Designing a nanobody against an ArsR-type helix-turn-helix protein

The target is an HTH arsR-type domain-containing protein from Candidatus Bathyarchaeota.

Target sequence: MRKVRNVKTGLKARTKILFALEKESYNALFLSNISSLSYSVVLYHLNLLKKENIVKRGRKRPYYWLLTGIGQKKLIP

Starting nanobody, numbered sequentially along the chain: QVQLQESGGGLVQPGGSLRLSCAASGRPVSESVISWFRQAPGKEREFVAVAFWSRGEVFYADSVQGRFTVSRDDAKNTVYLQMNSLKPEDTAVYYCAIYVGRGGEGPKTYWGQGTQVTVSA

Computed backbone of the complex, before any changes:
Amino acid sequence: MRKVRNVKTGLKARTKILFALEKESYNALFLSNISSLSYSVVLYHLNLLKKENIVKRGRKRPYYWLLTGIGQKKLIP
Amino acid sequence: QVQLQESGGGLVQPGGSLRLSCAASGRPVSESVISWFRQAPGKEREFVAVAFWSRGEVFYADSVQGRFTVSRDDAKNTVYLQMNSLKPEDTAVYYCAIYVGRGGEGPKTYWGQGTQVTVSA
């Protein structure tokens, strides 16, 4: 019960972030606003997605996040 | 510049329905991430819905799931919030927002002025 709820919440969070990044890049604060998730939750998921090579962060300020080629393939139905 | 104007608010009895409109200019709504928020007096602004048109997905707050529906009319460049089975706790000023990502103008959130919805017996 506990783990199932947490997994569903994480999947919704990841899905919102990925859908937001589909066509445009955003910094973490704007992703927080778009997803209605806290800044720390957004960063947590972005870093997990980065470890999976699904997203990457720009090297210079402002730090924009964007989908990689792998990330774009995961959004294709 | 993106400009947004909400309309369609009003006074309605519990169980009634309203359709809010968010008319946009300066950017196609179909190419935008669009959300609805609401703010009741003395409370923080509350998320209502966010639409990701390219995926055909809308995420709703739990409190409105199954009662509210987001749609759009591309010819009028307008987003709608259909609100059914309204309850007194839905009383708030409703805002739409468009999120524009990295581009010539940089990332920016555009807000409308809001439209009042009042649900009372």

All structures and outcomes here are computed predictions, with no experimental check.

Trial 1. We replace Phe52 with Val and Lys108 with Arg in the binder. Phe52, in CDR2, packs against the target's Lys16, Phe19, Ala20 and Ile34, while Lys108, in CDR3, only grazes its Phe30. In the prediction, the pair seems to hurt binding, and no reliable pose emerges. Valine may be too small for this patch, though neither replacement is tested alone.

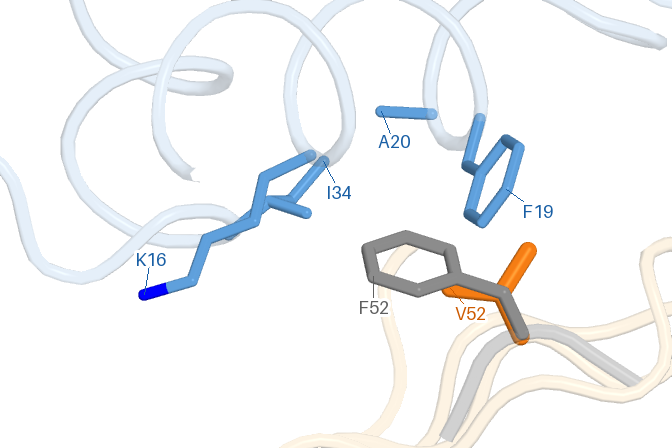
Phe52 to Val, overlaid on the earlier pose beside target Lys16, Phe19, Ala20 and Ile34, with the old side chain gray, the new one orange and target residues blue. These views use one predicted model apiece and draw its polar contacts as dashes; the text goes by what most predictions agree on, which may be fewer bonds.

Trial 2. The binder replacement is Arg27 to Thr in CDR1, where arginine forms a salt bridge with the target's Glu24. Compared with the starting design, it produces looser predicted binding. The complex cannot be placed with confidence, plausibly because short, neutral threonine cannot supply the charge pairing.

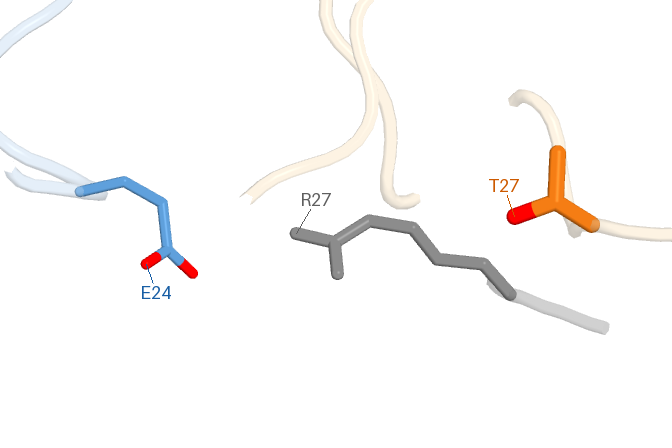
Arg27 to Thr, beside target Glu24.

Trial 3. Next comes Arg102 to Glu in the binder's CDR3. Arg102 packs on the target's Tyr64 and makes a backbone-to-backbone hydrogen bond with its Ser25. Placed in the starting design, glutamate appears unfavorable to predicted binding. The pose is uncertain, but a negative charge near the target's Glu24 could be a liability.

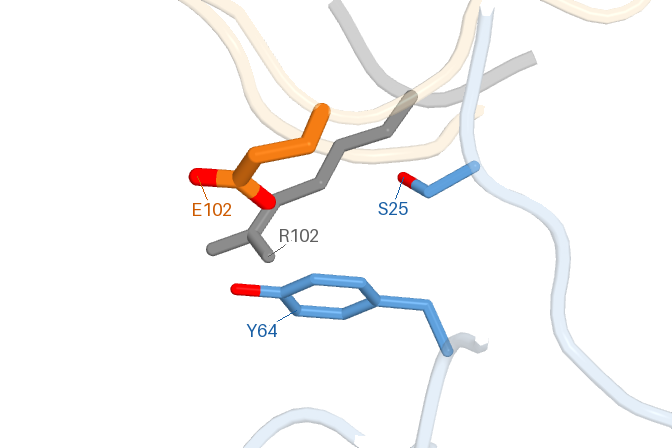
Arg102 to Glu, beside target Ser25 and Tyr64.

Trial 4. We try Arg102 to Thr at the same binder position, facing the target's Ser25 and Tyr64. This seems to hurt modelled binding, and no dependable pose results. Threonine is neutral, so repulsion cannot explain both trials. A likelier shared cause is losing the long, positive side chain against the tyrosine ring.

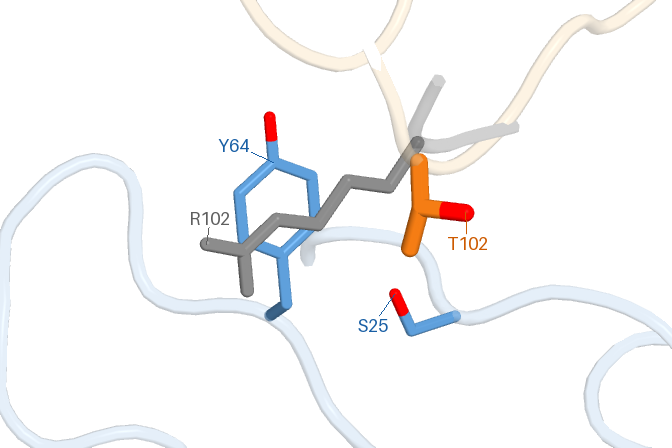
Arg102 to Thr, beside target Ser25 and Tyr64.

Trial 5. The replacement is Val33 to Ile in the binder's CDR1, where valine just brushes the target's Ile34. It produces tighter predicted binding and becomes the current lead. Ile33 packs on the target's Ala20, Tyr26 and Ile34, so the extra carbon probably fills hydrophobic space that valine leaves open.

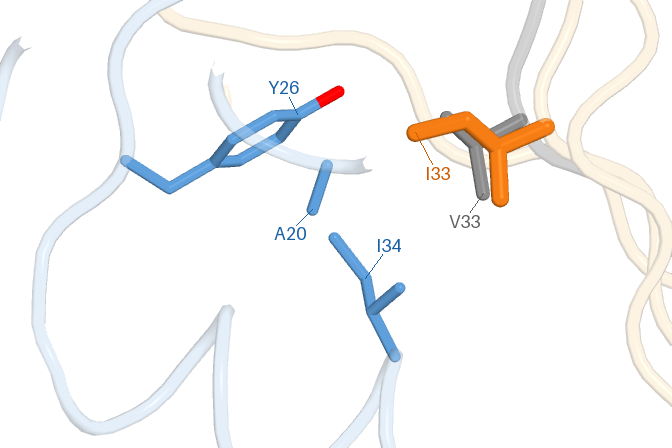
Val33 to Ile, beside target Ala20, Tyr26 and Ile34.

Trial 6. We test Arg55 to Leu in the binder's CDR2. Arg55 packs on the target's Phe19, Glu22 and Leu75, forms a salt bridge with Glu22 and hydrogen-bonds to the Leu75 backbone. In the current lead, the replacement appears strongly unfavorable to predicted binding. No trustworthy pose is found. Leucine can make neither polar interaction, which may matter in this version of the loop.

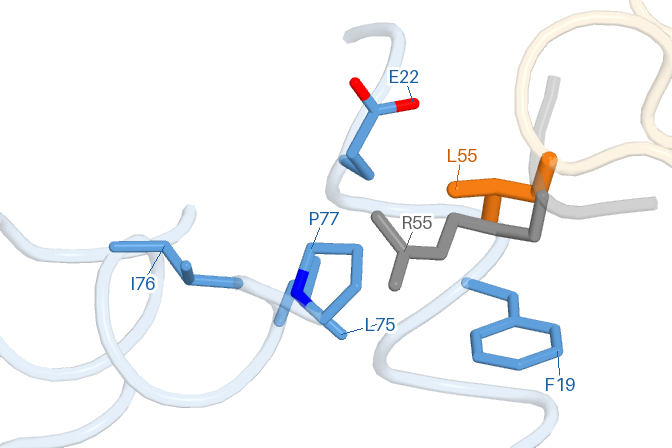
Arg55 to Leu, beside target Phe19, Glu22 and Leu75.

Trial 7. The binder takes Phe52 to Tyr and Ser54 to His. Phe52 lies against the target's Lys16, Phe19, Ala20 and Ile34, and Ser54 hydrogen-bonds to its Glu22. Together they seem to hurt predicted binding. Tyr52 keeps the packing and hydrogen-bonds to the target's Lys16 backbone, while His54 bonds to its Phe19 backbone and rests on Glu22 and Lys23. The binder's Glu31 and Ile33 also reach the target's Lys23. However, the bond to Glu22 goes, Ile33 leaves the target's Ile34, and the binder's Arg27 nears the like-charged Lys23. These costs may outweigh the gains.

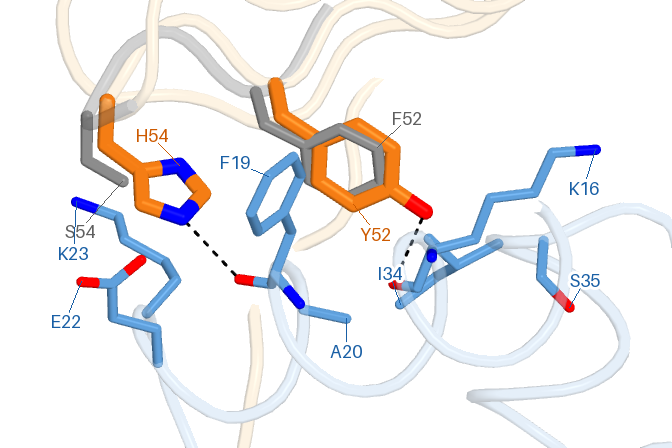
Phe52 to Tyr and Ser54 to His, beside target Lys16, Phe19, Ala20, Glu22, Lys23 and Ile34.

Trial 8. Now the binder takes Phe52 to Ile and Ser54 to Asn, changing the ring beside the target's Phe19 and the hydroxyl bonded to its Glu22. The pair produces far looser predicted binding than the current lead, with no credible pose. As in trial 1, losing the aromatic ring is a suspect, but asparagine may share the blame.

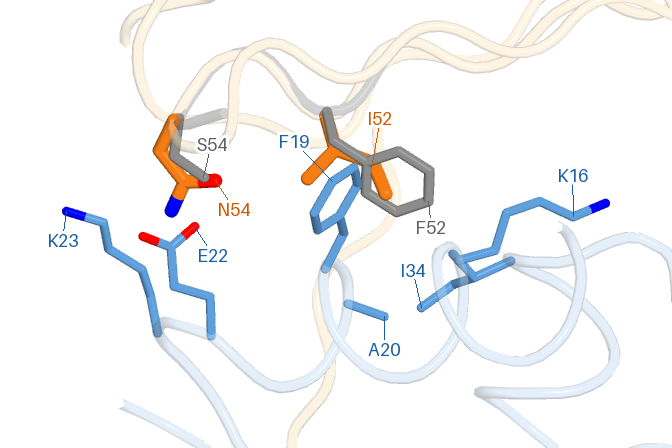
Phe52 to Ile and Ser54 to Asn, overlaid on the earlier pose beside target Lys16, Phe19, Ala20, Glu22 and Ile34.

Trial 9. We combine Ile33 to Val with Gly101 to His in the binder. Ile33 packs on the target's Ala20, Tyr26 and Ile34, and the backbone of Gly101, in CDR3, hydrogen-bonds to its Glu24 and Tyr26. The combination appears highly unfavorable to modelled binding, and the pose is unresolved. Valine undoes the gain of trial 5, and histidine may crowd a close backbone approach.

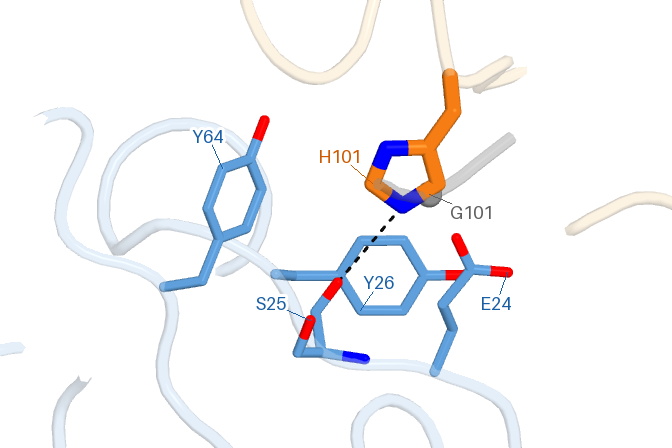
Gly101 to His, beside target Glu24, Ser25, Tyr26 and Tyr64.

Trial 10. The binder replacements are Phe59 to Ser and Arg102 to Gln. Phe59, in CDR2, covers the target's Lys12, Lys16 and Phe19, while Arg102 meets its Ser25 and Tyr64. They seem to hurt predicted binding badly, leaving no reliable pose. Both the missing ring and the missing arginine could contribute.

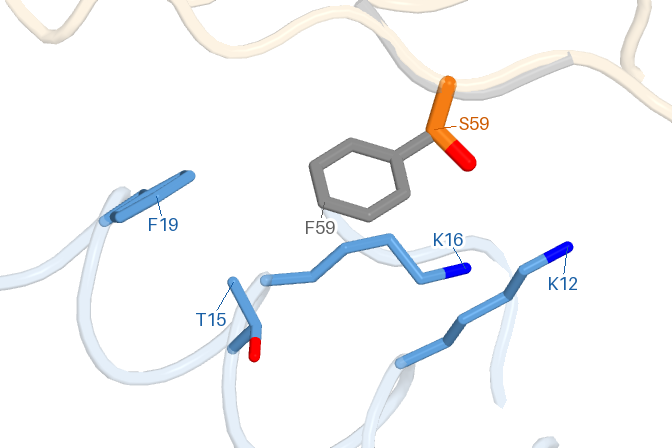
Phe59 to Ser, overlaid on the earlier pose beside target Lys12, Thr15, Lys16 and Phe19.

Trial 11. We pair Glu57 to Arg in the binder's CDR2 with Gly104 to Tyr in CDR3. Glu57 rests on the target's Phe19, and Gly104 skims its Glu24. The pair produces tighter predicted binding, and both enter the current lead. Arg57 still packs on Phe19, Tyr104 finds no stable partner, and the binder's Tyr99 gains packing on the target's Asn33. Arginine may suit an aromatic neighbor better than glutamate, but the contacts do not settle which replacement helps.

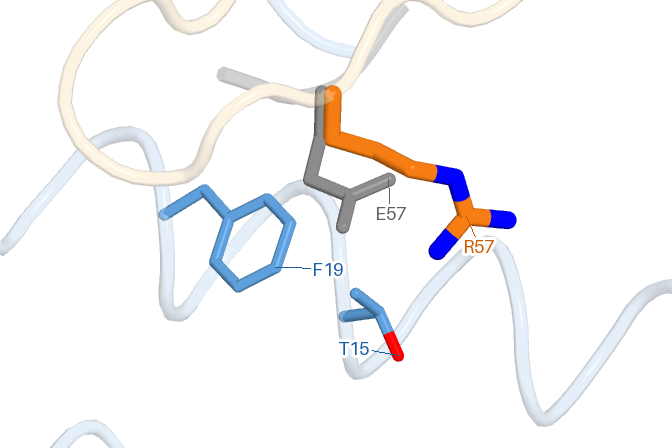
Glu57 to Arg, beside target Thr15 and Phe19.

Trial 12. Arg55 to Leu is tried in the updated binder, where Arg55 packs on the target's Phe19 and Leu75 and has polar links to its Glu22 and the Leu75 backbone. It appears strongly unfavorable to predicted binding, and the pose is indeterminate. Arg57 and Tyr104 apparently cannot make up for the binder's lost arginine.

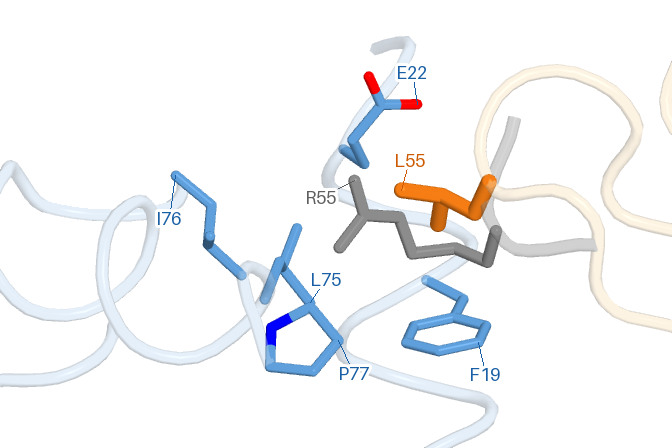
Arg55 to Leu, beside target Phe19, Glu22 and Leu75.

Trial 13. We combine Trp53 to Leu with Arg55 to Leu in the binder's CDR2. Trp53 has no lasting target contact, while Arg55 engages the target's Phe19, Glu22 and Leu75. The pair seems to help predicted binding, and both join the current lead. Leu55 packs on Phe19 and Glu22, and Leu53 has no steady contact either. Only position 53 differs from trial 12, so removing the bulky tryptophan may let the loop seat Leu55. The contacts do not show how.

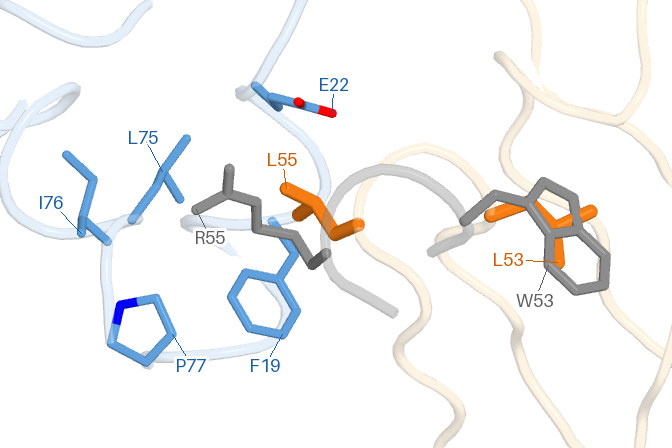
Trp53 to Leu and Arg55 to Leu, beside target Phe19, Glu22 and Leu75.

Trial 14. The binder takes Ile33 to Met and Phe59 to Trp. Ile33 sits against the target's Ala20, Tyr26 and Ile34, and Phe59 against its Lys12, Thr15, Lys16 and Phe19. The pair produces much looser predicted binding than the current lead, with no convincing pose. Longer methionine or wider tryptophan may overfill a snug site.

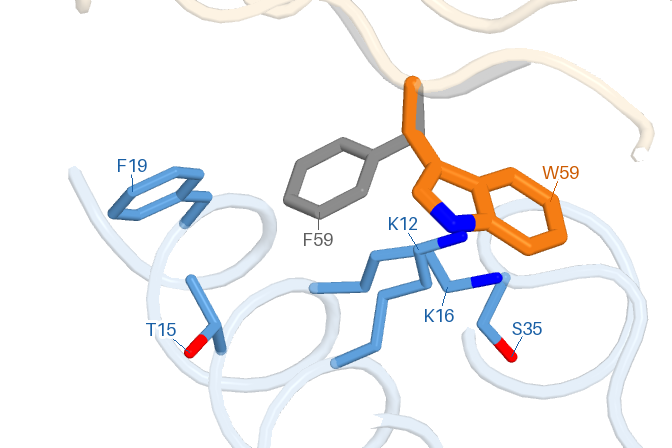
Phe59 to Trp, overlaid on the earlier pose beside target Lys12, Thr15, Lys16 and Phe19.

Trial 15. The binder replacement is Tyr104 to His. In the current lead, Tyr104 now packs on the target's Glu24. Histidine appears favorable to predicted binding and is carried forward. It keeps the packing and adds a hydrogen bond to Glu24, probably because its smaller ring puts a donor within reach of the carboxylate.

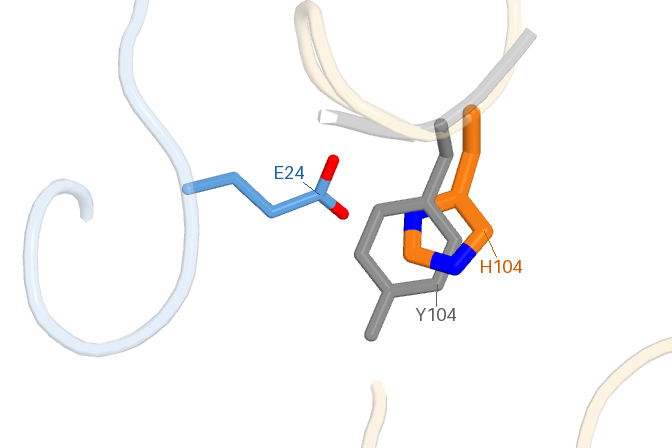
Tyr104 to His, beside target Glu24.

Trial 16. We test Leu55 to Ala with Phe59 to Leu in the binder. Leu55 packs on the target's Phe19 and Glu22, and its backbone hydrogen-bonds to the target's Arg2. Phe59 spans the target's Lys12, Thr15, Lys16 and Phe19. The pair seems to hurt predicted binding. The pose shifts, with Ala55 moving to the target's Lys23 and Leu59 losing its Lys12. New contacts include a salt bridge from binder Arg57 to target Glu22, but binder Arg27 loses target Glu24, Phe47 loses Ser36 and Phe52 loses Ile34. The smaller side chains probably hold the earlier orientation less well.

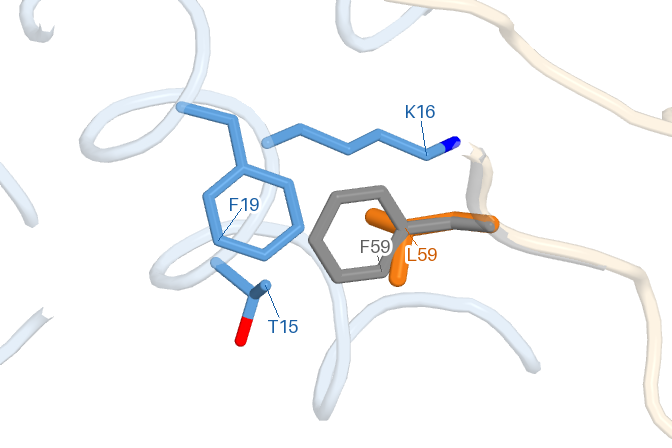
Phe59 to Leu, with the old binder overlaid on the new pose beside target Thr15, Lys16 and Phe19.

The best design comes from trial 15 and carries Val33 to Ile, Trp53 to Leu, Arg55 to Leu, Glu57 to Arg and Gly104 to His. It is predicted to bind far better than the start, with a confidently modelled interface.

Final sequence: QVQLQESGGGLVQPGGSLRLSCAASGRPVSESIISWFRQAPGKEREFVAVAFLSLGRVFYADSVQGRFTVSRDDAKNTVYLQMNSLKPEDTAVYYCAIYVGRGHEGPKTYWGQGTQVTVSA

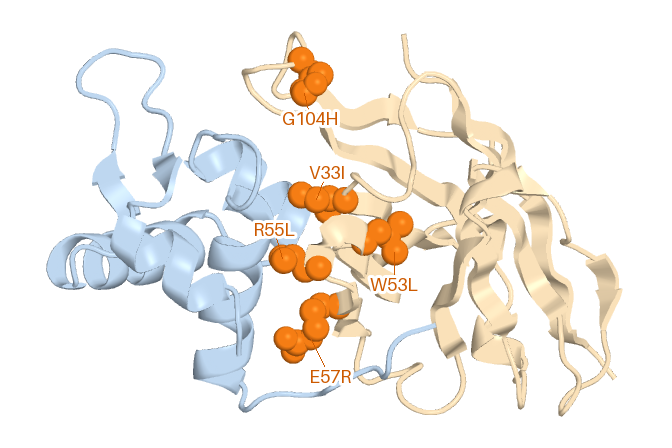
The final complex, with the target pale blue, the binder pale orange and side chains that differ from the start as orange spheres.

The predictions favor close hydrophobic packing around the target's Phe19, Ala20 and Ile34, supplied by the binder's Ile33, Phe52 and Phe59, with Leu55 and Arg57 alongside. Variants altering either phenylalanine fare worse, although each includes a second replacement. Leucine at binder position 55 is favored only alongside Leu53.

The target's acidic loop appears to want positive charge and hydrogen-bond donors: binder Arg27 and His104 for Glu24, and a small Ser54 for Glu22. In CDR3, the predictions favor keeping Gly101, whose backbone bonds to the target's Glu24 and Tyr26, and Arg102, which meets its Ser25 and Tyr64. They argue against shorter, neutral or acidic residues at binder position 102, giving up the Arg27 salt bridge, and removing Arg55 while Trp53 remains.